Student: The target is a bacterial winged helix-turn-helix transcriptional regulator: MADLDYEKMSGFFKALGNPTRLRIVKELTEGEKCVGEVESSIRVSQANVSQHLTILKAHGIVDCRKEGNARCYYLRQTDLIKKILKLIESKEA

The starting minibinder is: DEEEEEFIEYVLEAFAEEAEEEGAGENPPLLMLLLFDVALDPAIRFFDRRRRRAGRRGESDREYDREYDRLWDRLTDRLMERFRELLRR

This is the structural model for those sequences.
């Protein structure tokens, strides 16, 4: 807010500008989900979902924790993400 | 690619107009929302239209994502350059 970080802003914009990653992020607004749950919801291959989650984590949008043998993900910037999604969805009205 | 460059220029002009109308040069969070508002849906539509003309999108999820990200990365770099100019004014 006080300081401008163009690299962080650019990375954030690049990470969220992909339709598949936006669908993943939208699923995570409902709460923490493991990779298999996300895959089932958006019908994208498990390998592709994992690749996108890695990109989202690298830019600080999501984080993960172990749940037994699975990795489960949650949003880190939930309020900002919800505002962006609301903006995108309002264009459909 | 002439078509892609024309698309990028169109988005850059729309972004500049919206940023001036909203007085967003002094408000970085507002500029961020404007970038998504102006660029996201048009980029998705532009890319999907090109994919339909070139062939079916059933080839590979990874190839689709790679090609889309290439377009989006180029657009983002151009938008961020424009964004910097607006903040300095």
């Amino acid at each position: 807010m006080a300081d401008l970080d163009y690299e962080k802003m650019s990375g954030f914009f690049k990470a969220l500008g992909n339709p598949t990653r936006l669908r993943i992020v939208k699923e995570l607004t409902e709460g923490e989900k493991c990779v298999g749950e996300v895959e089932s919801s958006i019908r994208v291959s498990q390998a592709n979902v994992s690749q996108h989650l890695t990109i989202l984590k690298a830019h600080g949008i999501v984080d993960c924790r172990k749940e037994g043998n699975a990795r489960c993900y949650y949003l880190r910037q939930t309020d900002l993400i919800k505002k962006i999604l609301k903006l995108i969805e309002s264009k459909e009205a | 690619d002439e078509e892609e460059e024309e698309f990028i220029e169109y988005v850059l002009e729309a972004f500049a107009e919206e940023a001036e109308e909203e007085g967003a040069g002094e408000n970085p969070p507002l500029l961020m929302l404007l970038l998504f508002d102006v660029a996201l849906d048009p980029a998705i539509r532009f890319f999907d239209r090109r994919r339909r003309r070139a062939g079916r999108r059933g080839e590979s999820d990874r190839e689709y994502d790679r090609e889309y990200d290439r377009l989006w990365d180029r657009l983002t770099d151009r938008l961020m350059e424009r964004f910097r100019e607006l903040l300095r004014r």

All structures and effects on binding here are a model's predictions, presumably reasonable guesses, but not measurements.

The binder's Asp37 touches target Leu87 and forms a salt bridge and backbone hydrogen bond with target Lys91. What is the effect of lysine in its place?

Tutor: Favourable: predicted binding improves, and this becomes the template for further mutations. Lys37 keeps only the contact with target Leu87, so the contacts don't explain the gain.

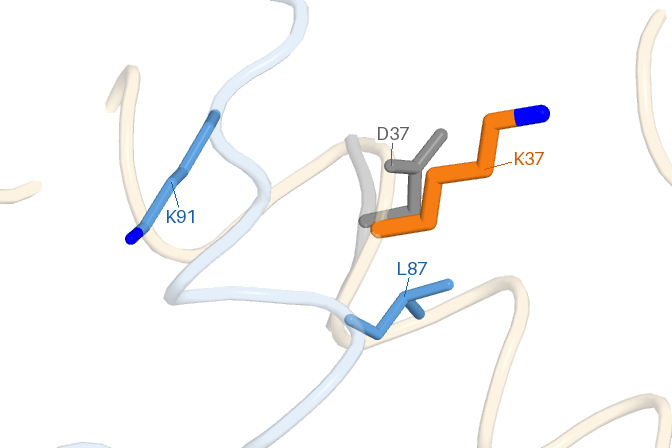
Lysine (orange) in place of Asp37 (gray), with target Leu87 and Lys91 (blue). The close-ups each come from a single predicted structure, whose polar contacts are dashed; the text follows the consensus of the predictions, so the two can differ.

Student: Pro29 has no steady target contact. Is binding preserved with glutamate in its place?

Tutor: Yes, essentially preserved in the prediction, and the template stays. Glu29 reaches target Leu80, but losses at target Asn48 and Met9 may offset that.

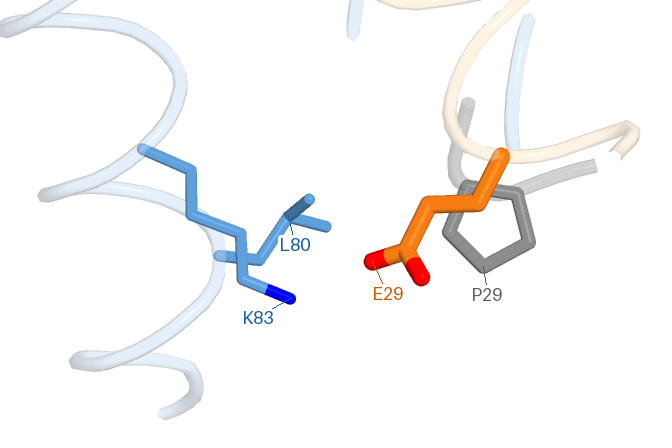
Glutamate in place of Pro29, with target Leu80 and Lys83.

Student: Take arginine in place of Glu22, asparagine in place of Asp65 and phenylalanine in place of Trp72. Glu22 has no steady partner, Asp65 hydrogen-bonds to target Thr20, Asn48 and His52, and Trp72 covers target Phe13, Lys14 and Gly17. Does this candidate attach better?

Tutor: Yes, it is predicted to, and it becomes the template. Asn65 hydrogen-bonds to target Asn18 and Thr20, while Arg22 stays unengaged. Phe72 covers the same patch without tryptophan's hydrogen bond to the target backbone, suggesting that a nonpolar ring suffices. No mutation can be credited alone.

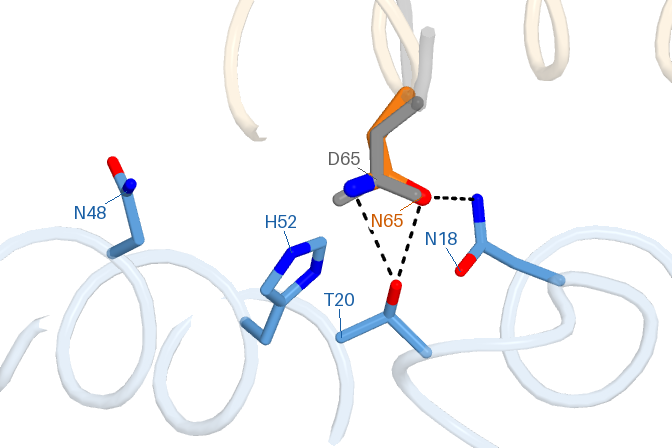
Asparagine in place of Asp65, with target Asn18, Thr20, Asn48 and His52.

Student: Leu35 touches target Phe13, Asp69 bonds with target Asn18 and Arg21, and Met80 meets target Tyr6, Met9 and Ser10. Are methionine, tyrosine and leucine in their respective places deleterious?

Tutor: Yes, severely so in the prediction. No reliable bound arrangement emerges. Trading Asp69's salt bridge to target Arg21 for a bulky neutral ring is one plausible cause.

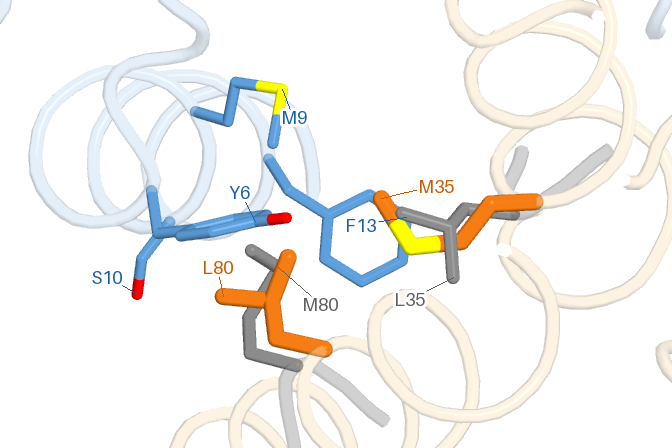
Leucine in place of Met80 and methionine in place of Leu35, with target Tyr6, Met9, Ser10 and Phe13.

Student: Leu33 grazes target Ile84 and Leu87, Phe36 nestles among target Phe12, Phe13, Leu16 and Ile84, and Asp69 pairs with target Arg21. With methionine, leucine and asparagine in their respective places, how well does the candidate bind?

Tutor: Probably far less well, by the prediction. It cannot be placed confidently on the target. I suspect the lost ring at 36, the lost charge at 69, or both.

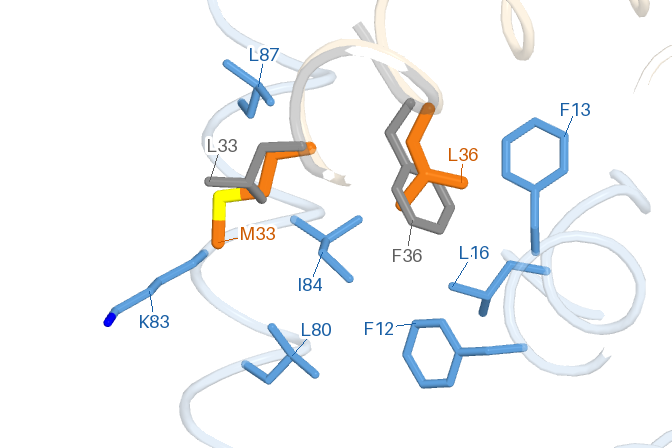
Leucine in place of Phe36 and methionine in place of Leu33, with target Phe12, Phe13, Ile84 and Leu87.

Student: Tyr68 lies along target Gly17, Asn18 and Pro19, hydrogen-bonding to the glycine's backbone, while Phe72 and Leu79 touch target Phe13. Characterise arginine, leucine and phenylalanine in their respective places.

Tutor: Very unfavourable: predicted binding suffers greatly. The complex is too uncertain to show contacts, but flat rings may be needed against the backbone exposed at target Gly17.

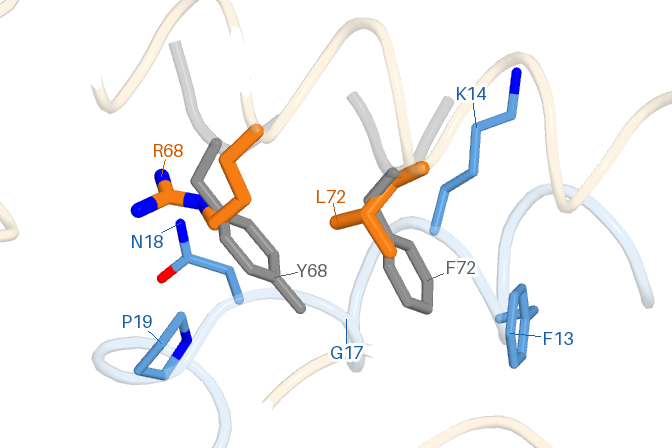
Arginine in place of Tyr68 and leucine in place of Phe72, with target Phe13, Gly17 and Pro19.

Student: Ile44 touches target Pro19, Arg62 brushes target Asn48 and Gln51, and Phe72 rests on target Phe13, Lys14 and Gly17. Is binding preserved with phenylalanine, lysine and tyrosine in their respective places?

Tutor: No, predicted binding is sharply reduced. Phe44 still meets target Pro19 and Lys62 skims target Gln51, but Tyr72 and Leu79 lose target Phe13. The added hydroxyl may fit poorly, though the bulkier Phe44 could also matter.

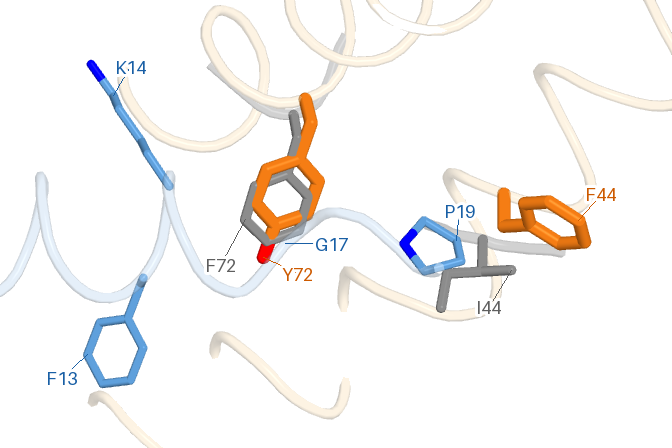
Tyrosine in place of Phe72 and phenylalanine in place of Ile44, with target Phe13, Lys14, Gly17 and Pro19.

Student: Leu35 leans on target Phe13, and Leu40 on target Gly17, Leu22 and Ile88. With glycine and valine in their respective places, does the binder attach better?

Tutor: Yes, it is expected to, and both mutations join the template. Gly35 hardly reaches target Phe13, but the binder's Met32 and Ala39 now meet that ring. Val40 keeps target Gly17 and Ile88. Smaller residues may let this helix settle closer.

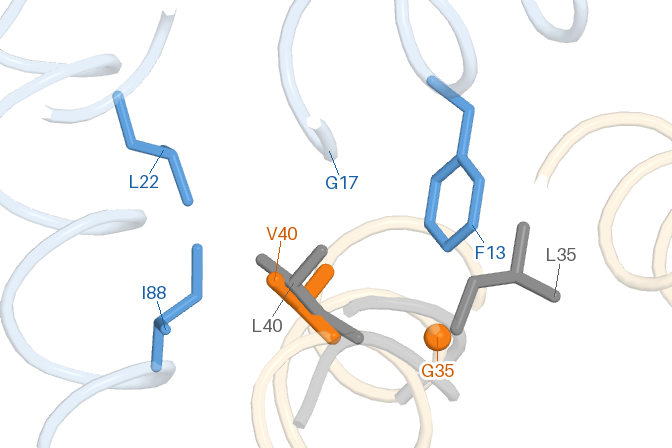
Valine in place of Leu40 and glycine in place of Leu35, with target Phe13, Gly17, Leu22 and Ile88.

Student: Ile44 contacts target Pro19, and Thr76 contacts target Ser10, Phe13 and Lys14. Are valine and isoleucine in their respective places deleterious?

Tutor: Yes, deleterious as modelled. Val44 retains target Pro19, but Ile76 loses target Phe13. A larger side chain at 76 may disturb the fit, though its effect isn't isolated.

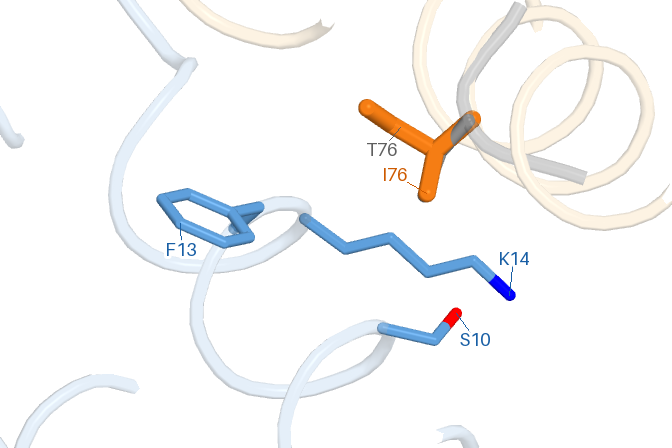
Isoleucine in place of Thr76, with target Ser10, Phe13 and Lys14.

Student: Glu67 makes no lasting target contact. With glutamine in its place, how well does the candidate bind?

Tutor: About as well as before, by the prediction, so the template stands. Gln67 is likewise outside the interface, where the charge probably matters little.

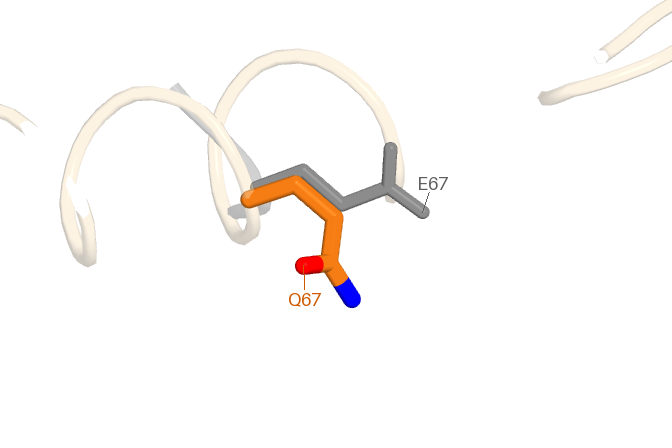
Glutamine in place of Glu67, with no target residue nearby.

Student: Phe36 sits among target Phe12, Phe13, Leu16, Ile84 and Ile88, and Asp61 touches target Val44. What is the effect of methionine and tryptophan in their respective places?

Tutor: Unfavourable: computed binding suffers. Met36 loses target Phe12 and Ile88, while Trp61 reaches target Ala47, Asn48 and Gln51. Those additions apparently cannot make up for a less well-filled hydrophobic pocket.

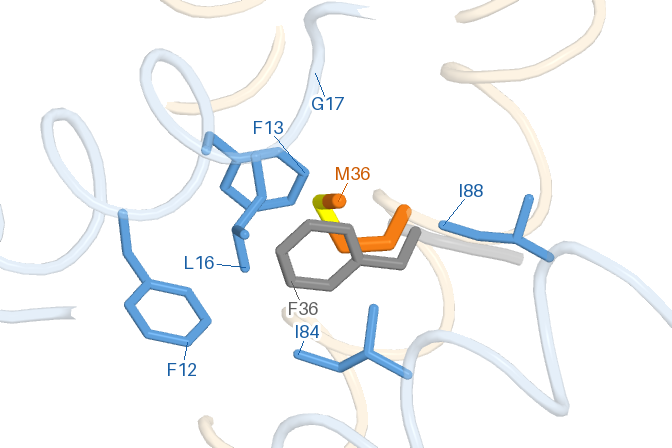
Methionine in place of Phe36, with target Phe12, Phe13, Leu16, Ile84 and Ile88.

Student: Is binding preserved with histidine in place of Phe72, which covers target Phe13, Lys14 and Gly17?

Tutor: No, predicted binding is reduced. His72 keeps only target Gly17. This mutation stands alone, so it is the clearest sign that a smaller, polar ring suits this patch poorly.

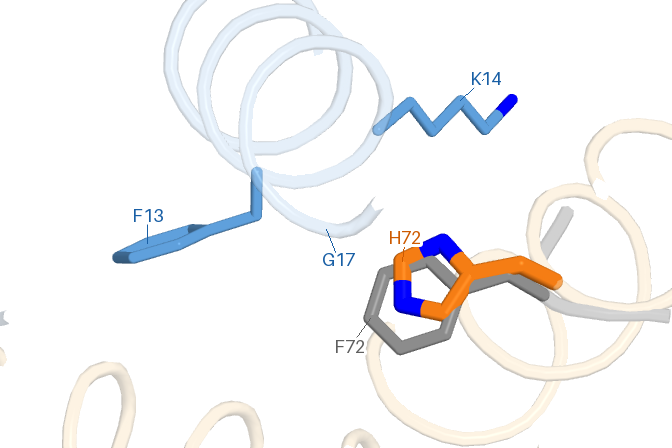
Histidine in place of Phe72, with target Phe13, Lys14 and Gly17.

Student: Met32 touches target Met9 and Phe13. With leucine in its place, does the binder attach better?

Tutor: No, about as before in the model, and the template stays. Leu32 meets target Phe12 and Phe13, apparently an even exchange of hydrophobic contacts.

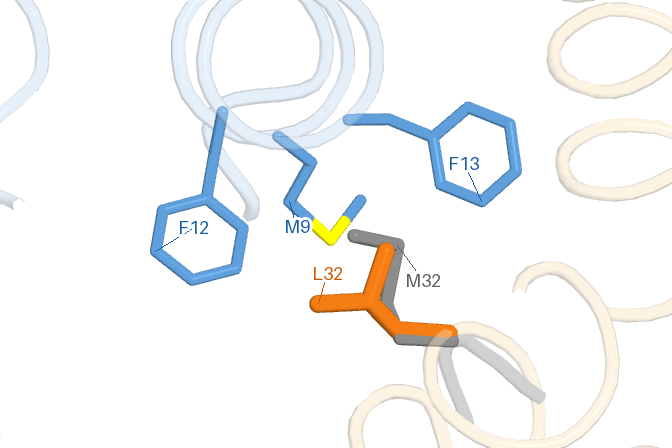
Leucine in place of Met32, with target Met9, Phe12 and Phe13.

Student: Glu2 has no steady partner on the target. Is glycine in its place deleterious?

Tutor: No, it is predicted to be neutral, and isn't carried forward. Gly2 also lies away from the target, which probably explains it.

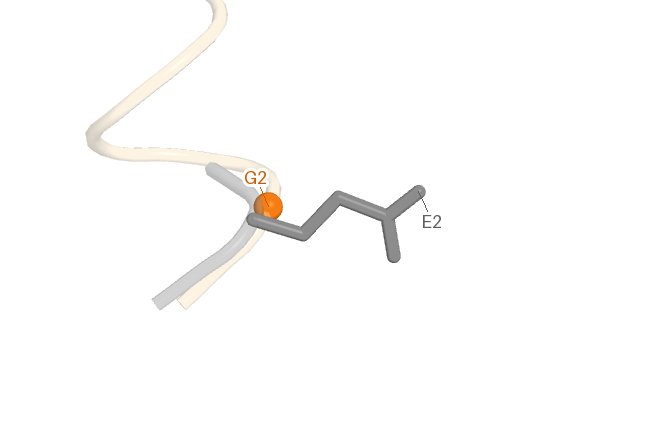
Glycine in place of Glu2, with no target residue nearby.

Student: Asn65 hydrogen-bonds to target Asn18 and Thr20, Asp77 forms a salt bridge with target Lys14, and Leu79 touches target Phe13. With glycine in place of Asn65 and asparagine in place of both others, how well does the candidate bind?

Tutor: Probably less well, as modelled. Gly65 only grazes target Asn18, Asn77 hydrogen-bonds to target Lys14 without the charge pairing, and Asn79 has no steady contact. Any of these losses could contribute.

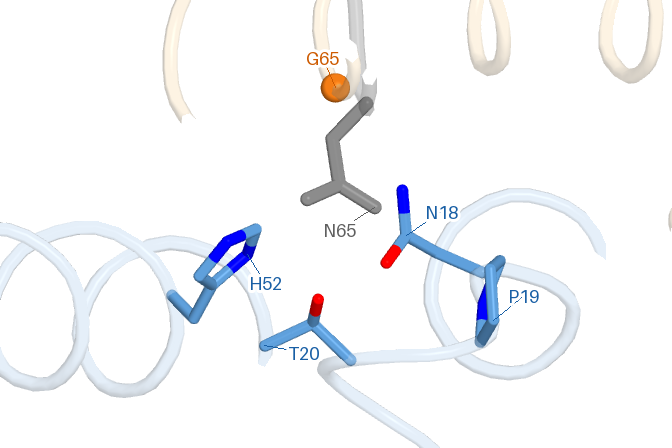
Glycine in place of Asn65, with target Asn18, Pro19, Thr20 and His52.

Student: The binder's Glu13 and Leu30 lack steady target contacts. Characterise arginine and alanine in their respective places.

Tutor: Neutral: predicted binding is essentially unaltered, and the template stays. Neither new residue engages the target, which is probably why.

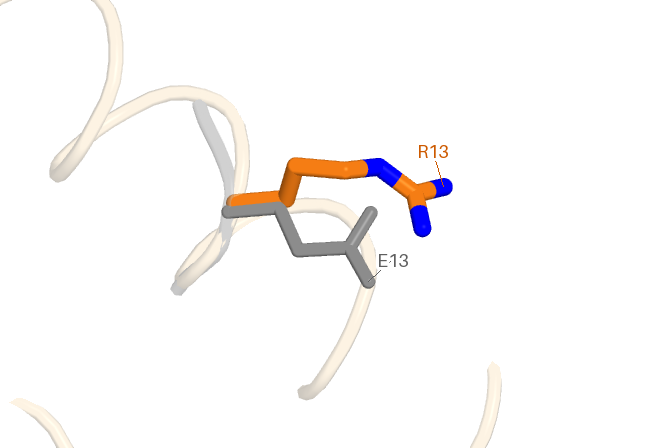
Arginine in place of Glu13, with no target residue nearby.

Student: Arg45 sits near the like charge of target Lys91, Phe72 covers target Phe13, Lys14 and Gly17, and Arg84 touches target Tyr6. Is binding preserved with valine, asparagine and leucine in their respective places?

Tutor: No, it is predicted to fall. Val45 has no steady contact, and Leu84 keeps target Tyr6. Asn72 touches target Gly17 and hydrogen-bonds to the backbone of target Lys14, but loses target Phe13. Losing the ring probably outweighs any relief from charge repulsion.

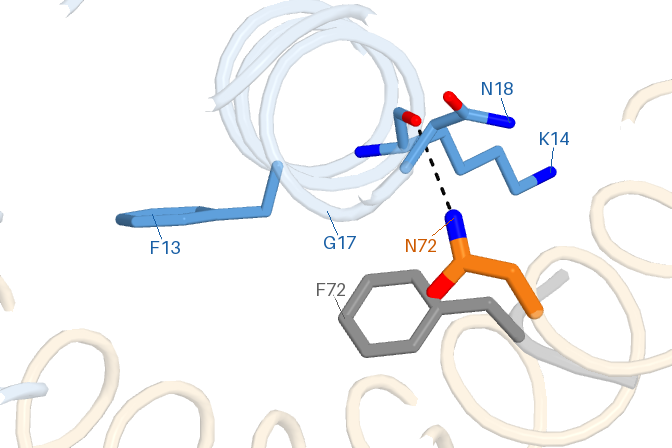
Asparagine in place of Phe72, with target Phe13, Lys14, Gly17 and Asn18.

Student: Which candidate is best overall?

Tutor: The template carrying Arg22, Gly35, Lys37, Val40, Asn65 and Phe72. Its modelled interface is confident, and it is predicted to bind far better than the start: DEEEEEFIEYVLEAFAEEAEERGAGENPPLLMLLGFKVAVDPAIRFFDRRRRRAGRRGESDREYNREYDRLFDRLTDRLMERFRELLRR

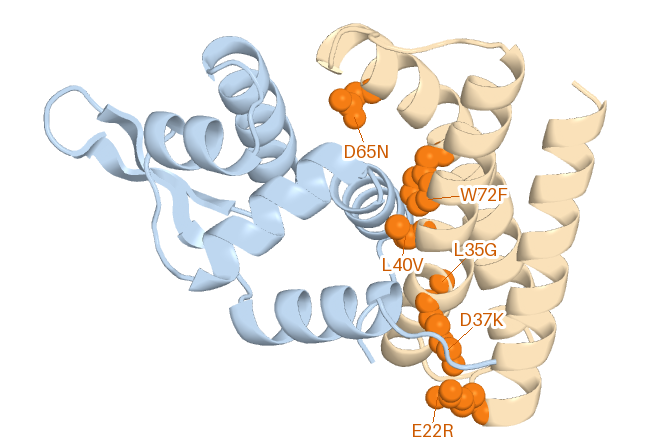
The final complex, with the target pale blue, the binder pale orange and mutated side chains as orange spheres.

Student: What does this target want from a binder?

Tutor: The predictions favour an aromatic core: Phe36 in the hydrophobic pocket around target Phe12, Leu16 and Ile84, Phe72 across target Phe13 and Gly17, and Tyr68 along target Gly17 to Pro19. Around it they favour polar partners, with Asn65 at target Asn18 and Thr20, Asp69 at target Arg21, and Asp77 at target Lys14. Except at 72, that evidence comes from combined mutations.

They also favour small residues at 35 and 40 together, and lysine at 37, which pairs with target Glu92 in the final complex. Methionine or leucine serves at 32, and mutations away from the interface change little. They argue against polar side chains at 72, removing the rings at 36 or 68, and giving up the negative charge at 69.